# Editing a nanobody against a bacterial cold shock domain

The nanobody covers a face of a bacterial cold shock domain-containing protein where β-strands display aromatic side chains, bordered by loops carrying charged residues. Every structure and outcome here is computed, and none comes from a binding measurement.

Target: MAERVKGRVKWFSRVKGYGFIQPDGEGAEDVFVHYSAIVGEGFRNLDEGERVEFTIEDSPKGPQAANVVKLQE

Starting nanobody: QVQLVESGGGLVQPGGSLRLSCAASGFTLSDFDVNWYRQVPGQGLEWVTSIFTDGGTRYADSVKGRFTVSRDNPKSTVSLQMNSLKPEDTGVYYCMAVLDGDPDNMHWGQGTQVTVSS

Co-folded model of the target and the binder:
């Protein structure tokens, strides 16, 4: 079962529909996030600096954020 | 065969410059956004800069004012000009091409080593 990770949005482009998240923790890798990974019914976008919780999924194309949930902090 | 290959890495003294190149074969790079990452020893991959299909750019705060990304669509290449290099910039630099934000159509290079040392 994939571990939930907290992090902060480095940037997200609403036009391109992707961006990067910096996970919490020293030396953690920046993780690609596509808008389709964002949980919710409304606009699937993120704001720079926004706190999020997510899983990191390995794929043949490299690690990507999945099940991205915005946190109230 | 589809390939993305980085080149231009090397050993340079602090304050020096290097120009990295990311060259595509087997596909049209002009349809792709290109992202540069680096892996600093003891750290995970860090996003460095992006250049989009429309020519727009983004830079990590740690490299703003020192690095410039550009694209040459006729040559199917993207270049990363790195000026005022610091020891902290040492690492393996990778380029990644993604088709207009489509996570199912990404290509990664093998990386090129940059070493900044006296």
């Amino acid at each position: 079962m994939a571990e939930r990770v907290k992090g902060r949005v480095k940037w997200f482009s609403r036009v391109k529909g992707y961006g990067f998240i910096q996970p919490d923790g020293e030396g953690a890798e920046d993780v690609f996030v596509h808008y389709s990974a964002i949980v919710g019914e409304g606009f699937r976008n993120l704001d720079e600096g926004e706190r999020v919780e997510f899983t990191i999924e390995d794929s043949p194309k490299g690690p990507q954020a999945a099940n991205v949930v915005k946190l109230q902090e | 065969q589809v390939q993305l290959v980085e080149s231009g890495g090397g050993l340079v003294q602090p304050g020096g410059s290097l120009r990295l190149s990311c060259a595509a074969s087997g596909f049209t790079l002009s349809d792709f956004d290109v992202n540069w990452y680096r892996q600093v020893p003891g750290q995970g991959l860090e996003w460095v800069t992006s250049i989009f299909t429309d020519g727009g750019t983004r830079y990590a705060d740690s490299v703003k004012g020192r690095f410039t990304v550009s694209r040459d669509n006729p040559k199917s290449t993207v270049s990363l000009q790195m000026n005022s290099l610091k020891p902290e910039d040492t690492g393996v630099y990778y380029c990644m091409a993604v088709l207009d934000g489509d996570p199912d159509n990404m290509h990664w290079g093998q990386g090129t080593q940059v070493t900044v040392s006296s």

Residues are numbered sequentially along each chain, not by an antibody scheme. Each step edits the incumbent, the best design so far, and is compared with it.

## Step 1: R58I+M106I

The R58I+M106I variant is thought to be about as able to bind as the starting design, which remains the incumbent. In CDR2, Ile58 rests against target Trp11 as arginine did, suggesting that this contact needs no charge. In CDR3, Ile106 keeps methionine's contact with target Phe32 but loses Lys61.

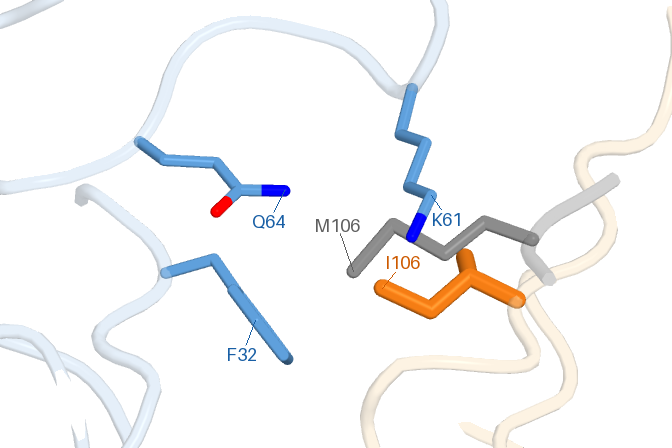
M106I beside target Phe32, Lys61 and Gln64, with the old side chain gray, the new one orange and target residues blue. Each close-up shows one of several predicted models, with close polar atoms joined by dashes; the description keeps to bonds found in a majority of the models.

## Step 2: N35Y+F52M

Given N35Y+F52M, the model would expect diminished binding. Asn35 in CDR1 lies against target Phe20, and Phe52 in CDR2 against target Trp11 and Lys16. The variant cannot be placed reliably; tyrosine may crowd the first site, while methionine lacks a flat ring for the second.

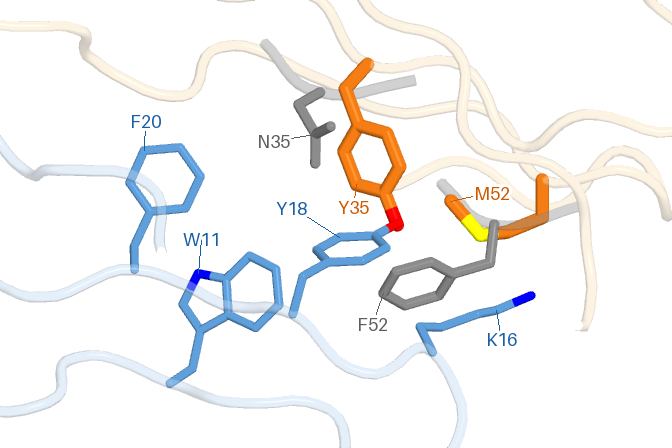
N35Y+F52M with target Trp11, Lys16, Tyr18 and Phe20.

## Step 3: N35D+M96F+D104E

For N35D+M96F+D104E, predicted binding moves downward, and the binding geometry is uncertain. Aspartate would put a charge beside target Phe20, and phenylalanine adds bulk where Met96 in CDR3 only grazes target Phe32. Asp104 hydrogen-bonds to target Lys61 through its backbone, which glutamate could also do.

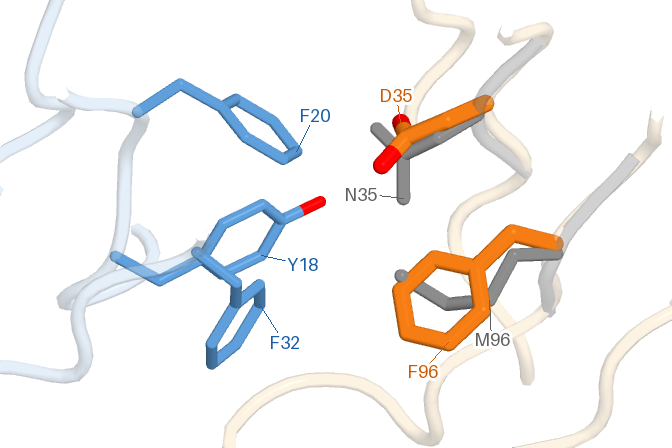
N35D+M96F laid onto the incumbent's pose, near target Tyr18, Phe20 and Phe32.

## Step 4: R58W+V98M

R58W+V98M is thought to leave the nanobody less able to bind. The edits enlarge the residues touching target Trp11 and Tyr18, respectively. Either could fit poorly, but no dependable pose emerges to show which.

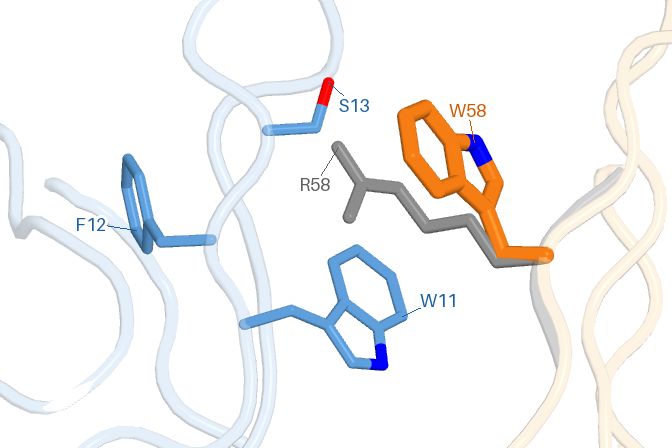
R58W laid onto the incumbent's pose, near target Trp11, Phe12 and Ser13.

## Step 5: S50I+D104Y

With S50I+D104Y, the model expects weaker binding and settles on no clear arrangement. Ser50 in CDR2 just brushes target Trp11, and there may be little room for isoleucine. Tyrosine replaces an acid with a large ring near target Lys61.

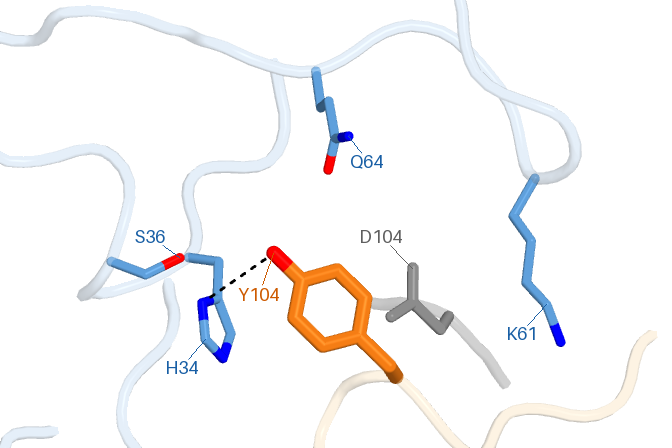
D104Y with target His34, Ser36, Lys61 and Gln64.

## Step 6: D100K+G101V

The predicted direction for D100K+G101V is downward, with the variant's placement unresolved. In CDR3, Asp100 forms a salt bridge with target Lys16, which a lysine could repel. Gly101 makes a backbone hydrogen bond to target His34, and valine may restrict the loop shape that allows it.

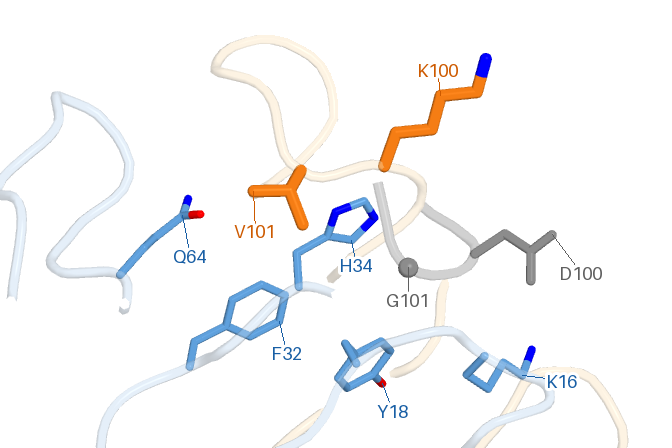
D100K+G101V laid onto the incumbent's pose, near target Lys16, Tyr18, Phe32 and His34.

## Step 7: S50Y+T53P+M96G

The S50Y+T53P+M96G variant is thought to be far less able to bind, and its contacts cannot be trusted. Tyrosine adds bulk near target Trp11, proline removes the hydroxyl of Thr53, a hydrogen-bond partner of target Lys16, and glycine may leave a cavity near target Phe32.

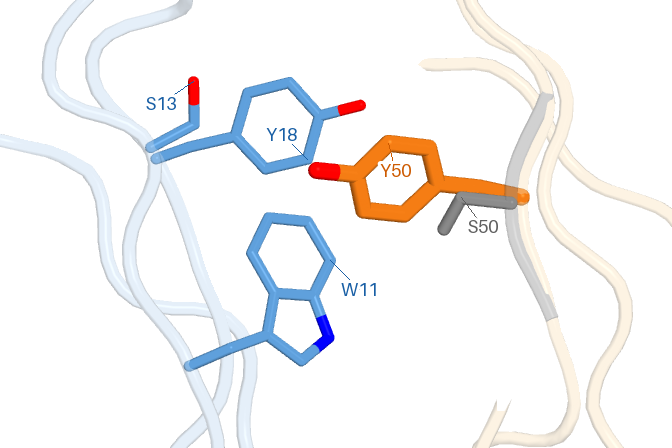
S50Y laid onto the incumbent's pose, near target Trp11, Ser13 and Tyr18.

## Step 8: D33M+M96Q+D100E

Given D33M+M96Q+D100E, the model would expect greatly diminished binding, without a reliable pose. Asp33 in CDR1 forms a salt bridge with target Lys16 and a hydrogen bond with Tyr18; methionine cannot replace that chemistry. This is a plausible cause, although position 96 also becomes polar and the acid at 100 lengthens.

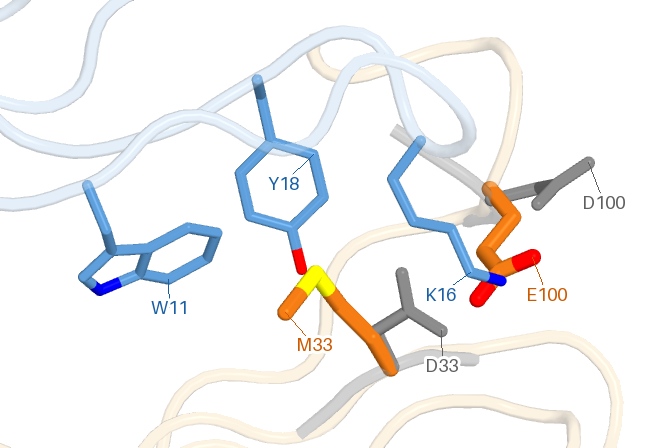
D33M+D100E laid onto the incumbent's pose, near target Trp11, Lys16 and Tyr18.

## Step 9: S50G+D104E+M106R

For S50G+D104E+M106R, predicted binding moves upward, and the variant becomes the incumbent. Arg106 retains methionine's contacts with target Phe32 and Lys61 and adds a hydrogen bond to Gln64, as suits a long chain with a polar tip. Glu104 keeps the backbone bond to target Lys61 and reaches His34. Gly50 makes no lasting contact, while the binder's Asn35 gains a hydrogen bond to target Tyr18. The credit cannot be divided among the edits.

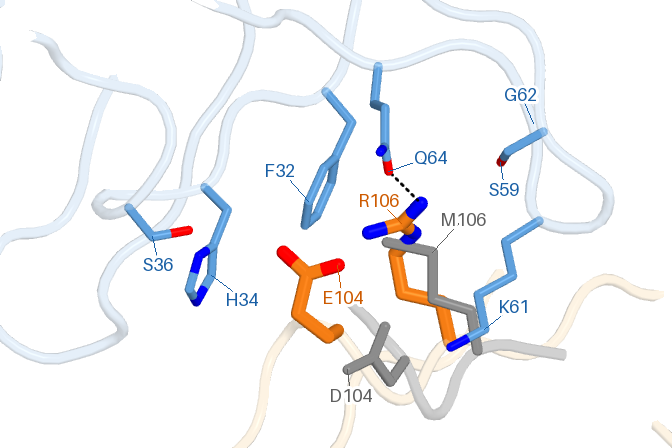
M106R+D104E with target Phe32, His34, Lys61 and Gln64.

## Step 10: F52Q+P103N

F52Q+P103N is thought to leave the nanobody much less able to bind, with no well-defined pose. Phe52 covers target Trp11 and Lys16, and Pro103 in CDR3 lies against target Tyr18 and His34. Polar amides probably suit these aromatic surfaces less well than nonpolar rings do.

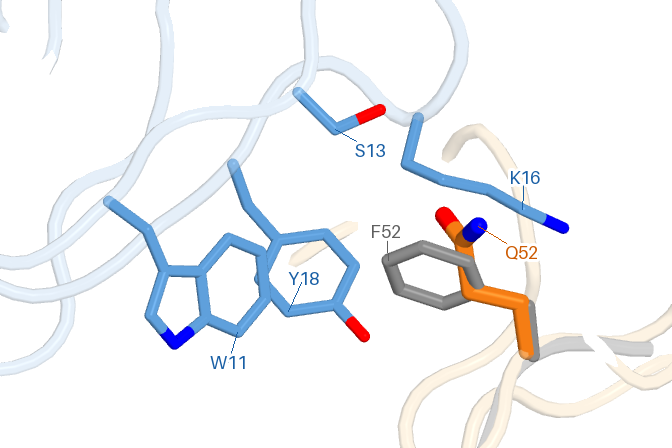
F52Q laid onto the incumbent's pose, near target Trp11, Lys16 and Tyr18.

## Step 11: R58I+R106I

With R58I+R106I, the model expects diminished binding. Ile58 still meets target Trp11, and Ile106 touches target Phe32 and Lys61, but the hydrogen bond to Gln64 disappears. The same isoleucines made little difference in step 1, when methionine was displaced, which suggests that Arg106 contributes something extra.

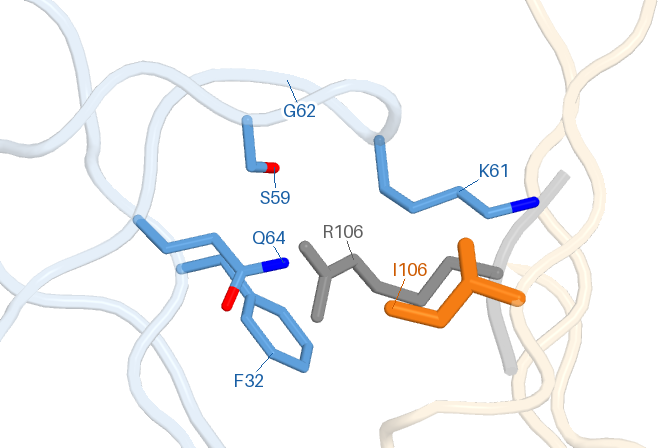
R106I with target Phe32, Lys61 and Gln64.

## Step 12: D33N+F52I+R106I

Predicted binding for D33N+F52I+R106I falls steeply, and the model cannot position the variant with confidence. The edits remove the charge paired with target Lys16, the ring against Trp11 and the hydrogen-bonding group at Gln64. Any of these losses could contribute.

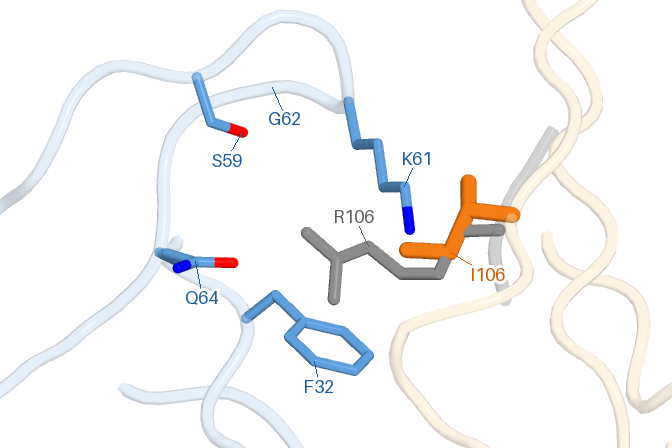
R106I laid onto the incumbent's pose, near target Phe32, Lys61 and Gln64.

## Step 13: V98L+L99K+N105L

The V98L+L99K+N105L variant is thought to be far better able to bind, and it becomes the incumbent. Valine touched target Tyr18, whereas the longer Leu98 spans both Tyr18 and Phe32. Lys99 and Leu105 make no persistent target contact, though they may reshape CDR3. The binder's Pro103 shifts from target Tyr18 to Phe32 and Gln64, and Arg106 gains a hydrogen bond to the backbone of target Gly62. Asp100 loses its salt bridge to target Lys16, so that pairing appears dispensable here.

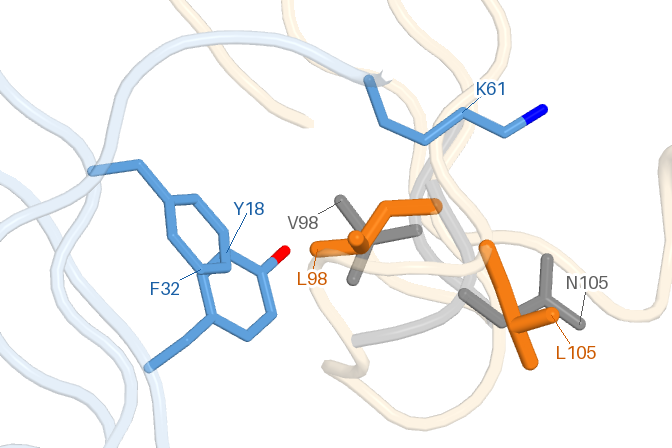
V98L+N105L with target Tyr18, Phe32 and Lys61.

## Step 14: D31N+R58L+R106I

Given D31N+R58L+R106I, the model would expect sharply diminished binding and offers no trustworthy pose. Asp31 in CDR1 has no steady partner, and Arg58 touches target Trp11. Arg106 now hydrogen-bonds to target Gln64 and the backbone of Lys61, Gly62 and Pro63. Isoleucine's side chain cannot do so, making it the likeliest cause.

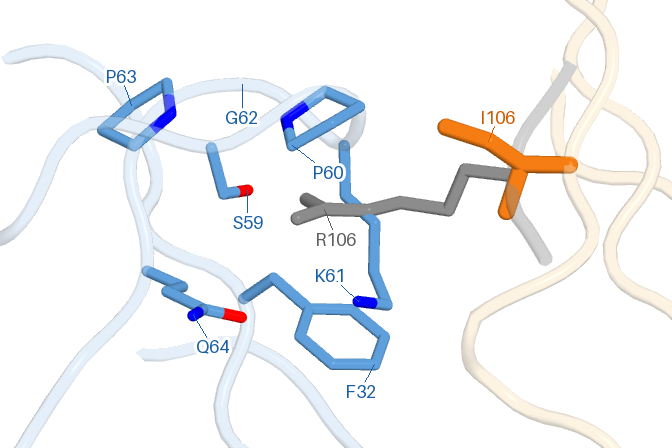
R106I with target Lys61, Gly62, Pro63 and Gln64.

## Step 15: R58K+L98I

For R58K+L98I, the predicted direction is upward, giving a new incumbent. Lys58 stays against target Trp11, and Ile98 keeps leucine's contacts with target Tyr18 and Phe32. A subtly better fit is possible, but the unchanged contacts do not explain the gain.

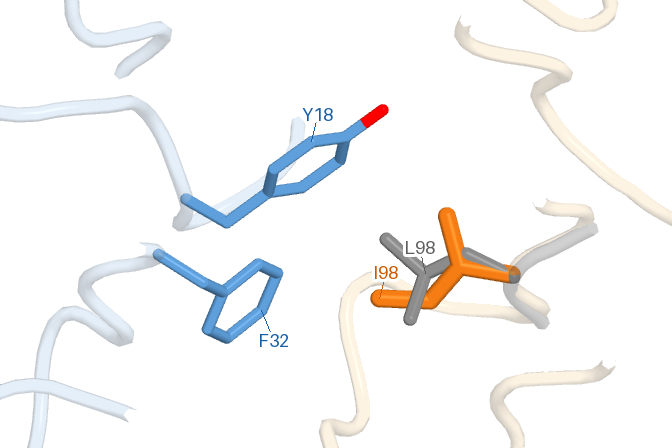
L98I with target Tyr18 and Phe32.

## Step 16: F52L+G101S+R106H

F52L+G101S+R106H is thought to leave the nanobody far less able to bind, in an uncertain orientation. Leucine removes the aromatic ring beside target Trp11, and serine adds a side chain where Gly101 skims the target. Histidine is probably too short to reproduce Arg106's hydrogen bonds, which now include target Ser59.

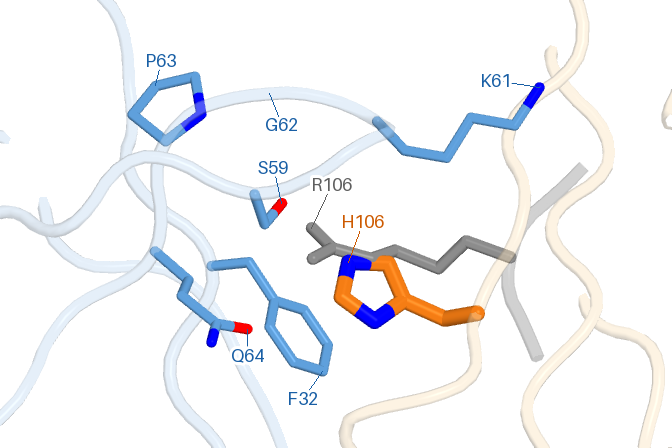
R106H with target Ser59, Lys61, Gly62, Pro63 and Gln64.

## Step 17: F52I+P103G

With F52I+P103G, the model expects greatly diminished binding and finds no convincing placement. Isoleucine lacks Phe52's flat face against target Trp11 and Lys16. Glycine removes the proline ring that meets target Phe32, His34 and Gln64, and may loosen CDR3.

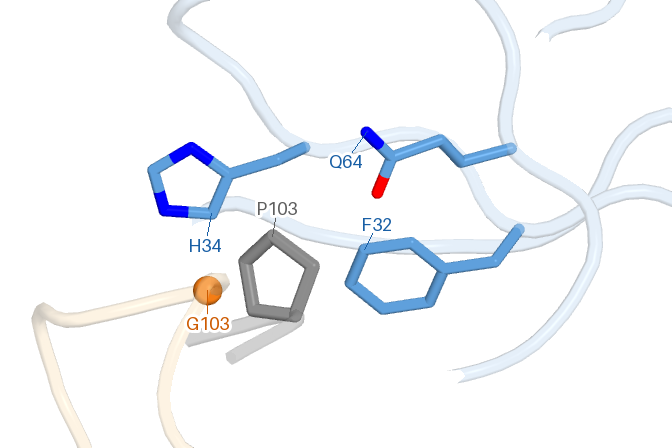
P103G with target Phe32, His34 and Gln64.

## The final design

The best design comes from step 15 and is predicted to bind far better than the start, with a confidently modelled interface. It carries S50G+R58K+V98I+L99K+D104E+N105L+M106R.

Final nanobody: QVQLVESGGGLVQPGGSLRLSCAASGFTLSDFDVNWYRQVPGQGLEWVTGIFTDGGTKYADSVKGRFTVSRDNPKSTVSLQMNSLKPEDTGVYYCMAIKDGDPELRHWGQGTQVTVSS

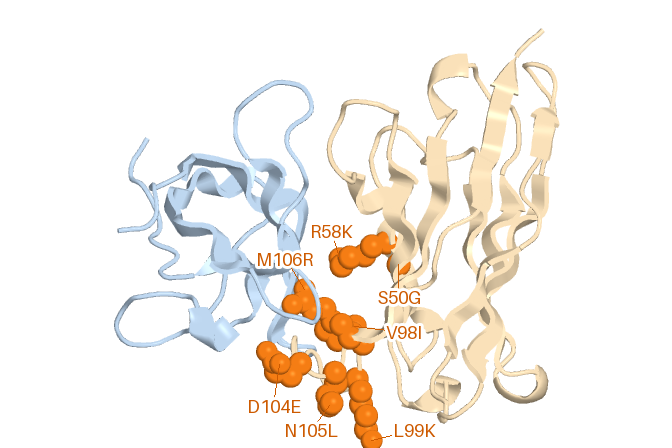
The final complex, with the target pale blue, the binder pale orange and side chains that differ from the start as orange spheres.

## What this target wants from a binder

The predictions favor covering the target's aromatic face with well-fitted, largely nonpolar groups: Phe52 against Trp11, a branched leucine or isoleucine at 98 across Tyr18 and Phe32, and Pro103 against Phe32 and His34. Lysine at 58 also suits target Trp11. The framework, never edited, contributes Tyr37 and Trp47 against target Phe20, and backbone bonds from Gly44 and Leu45 to target Gly27 and Asp30.

Around this core, they favor polar partners: Asp33 and Thr53 for target Lys16, Asp33 and Asn35 for target Tyr18, and a long hydrogen-bond donor, Arg106, for the target stretch from Ser59 to Gln64.

They disfavor bulk at binder positions 35 and 50, loss of the ring at 52 or 103, neutralizing Asp33 and shortening Arg106. Because every step combines edits, these preferences are inferences rather than isolated effects.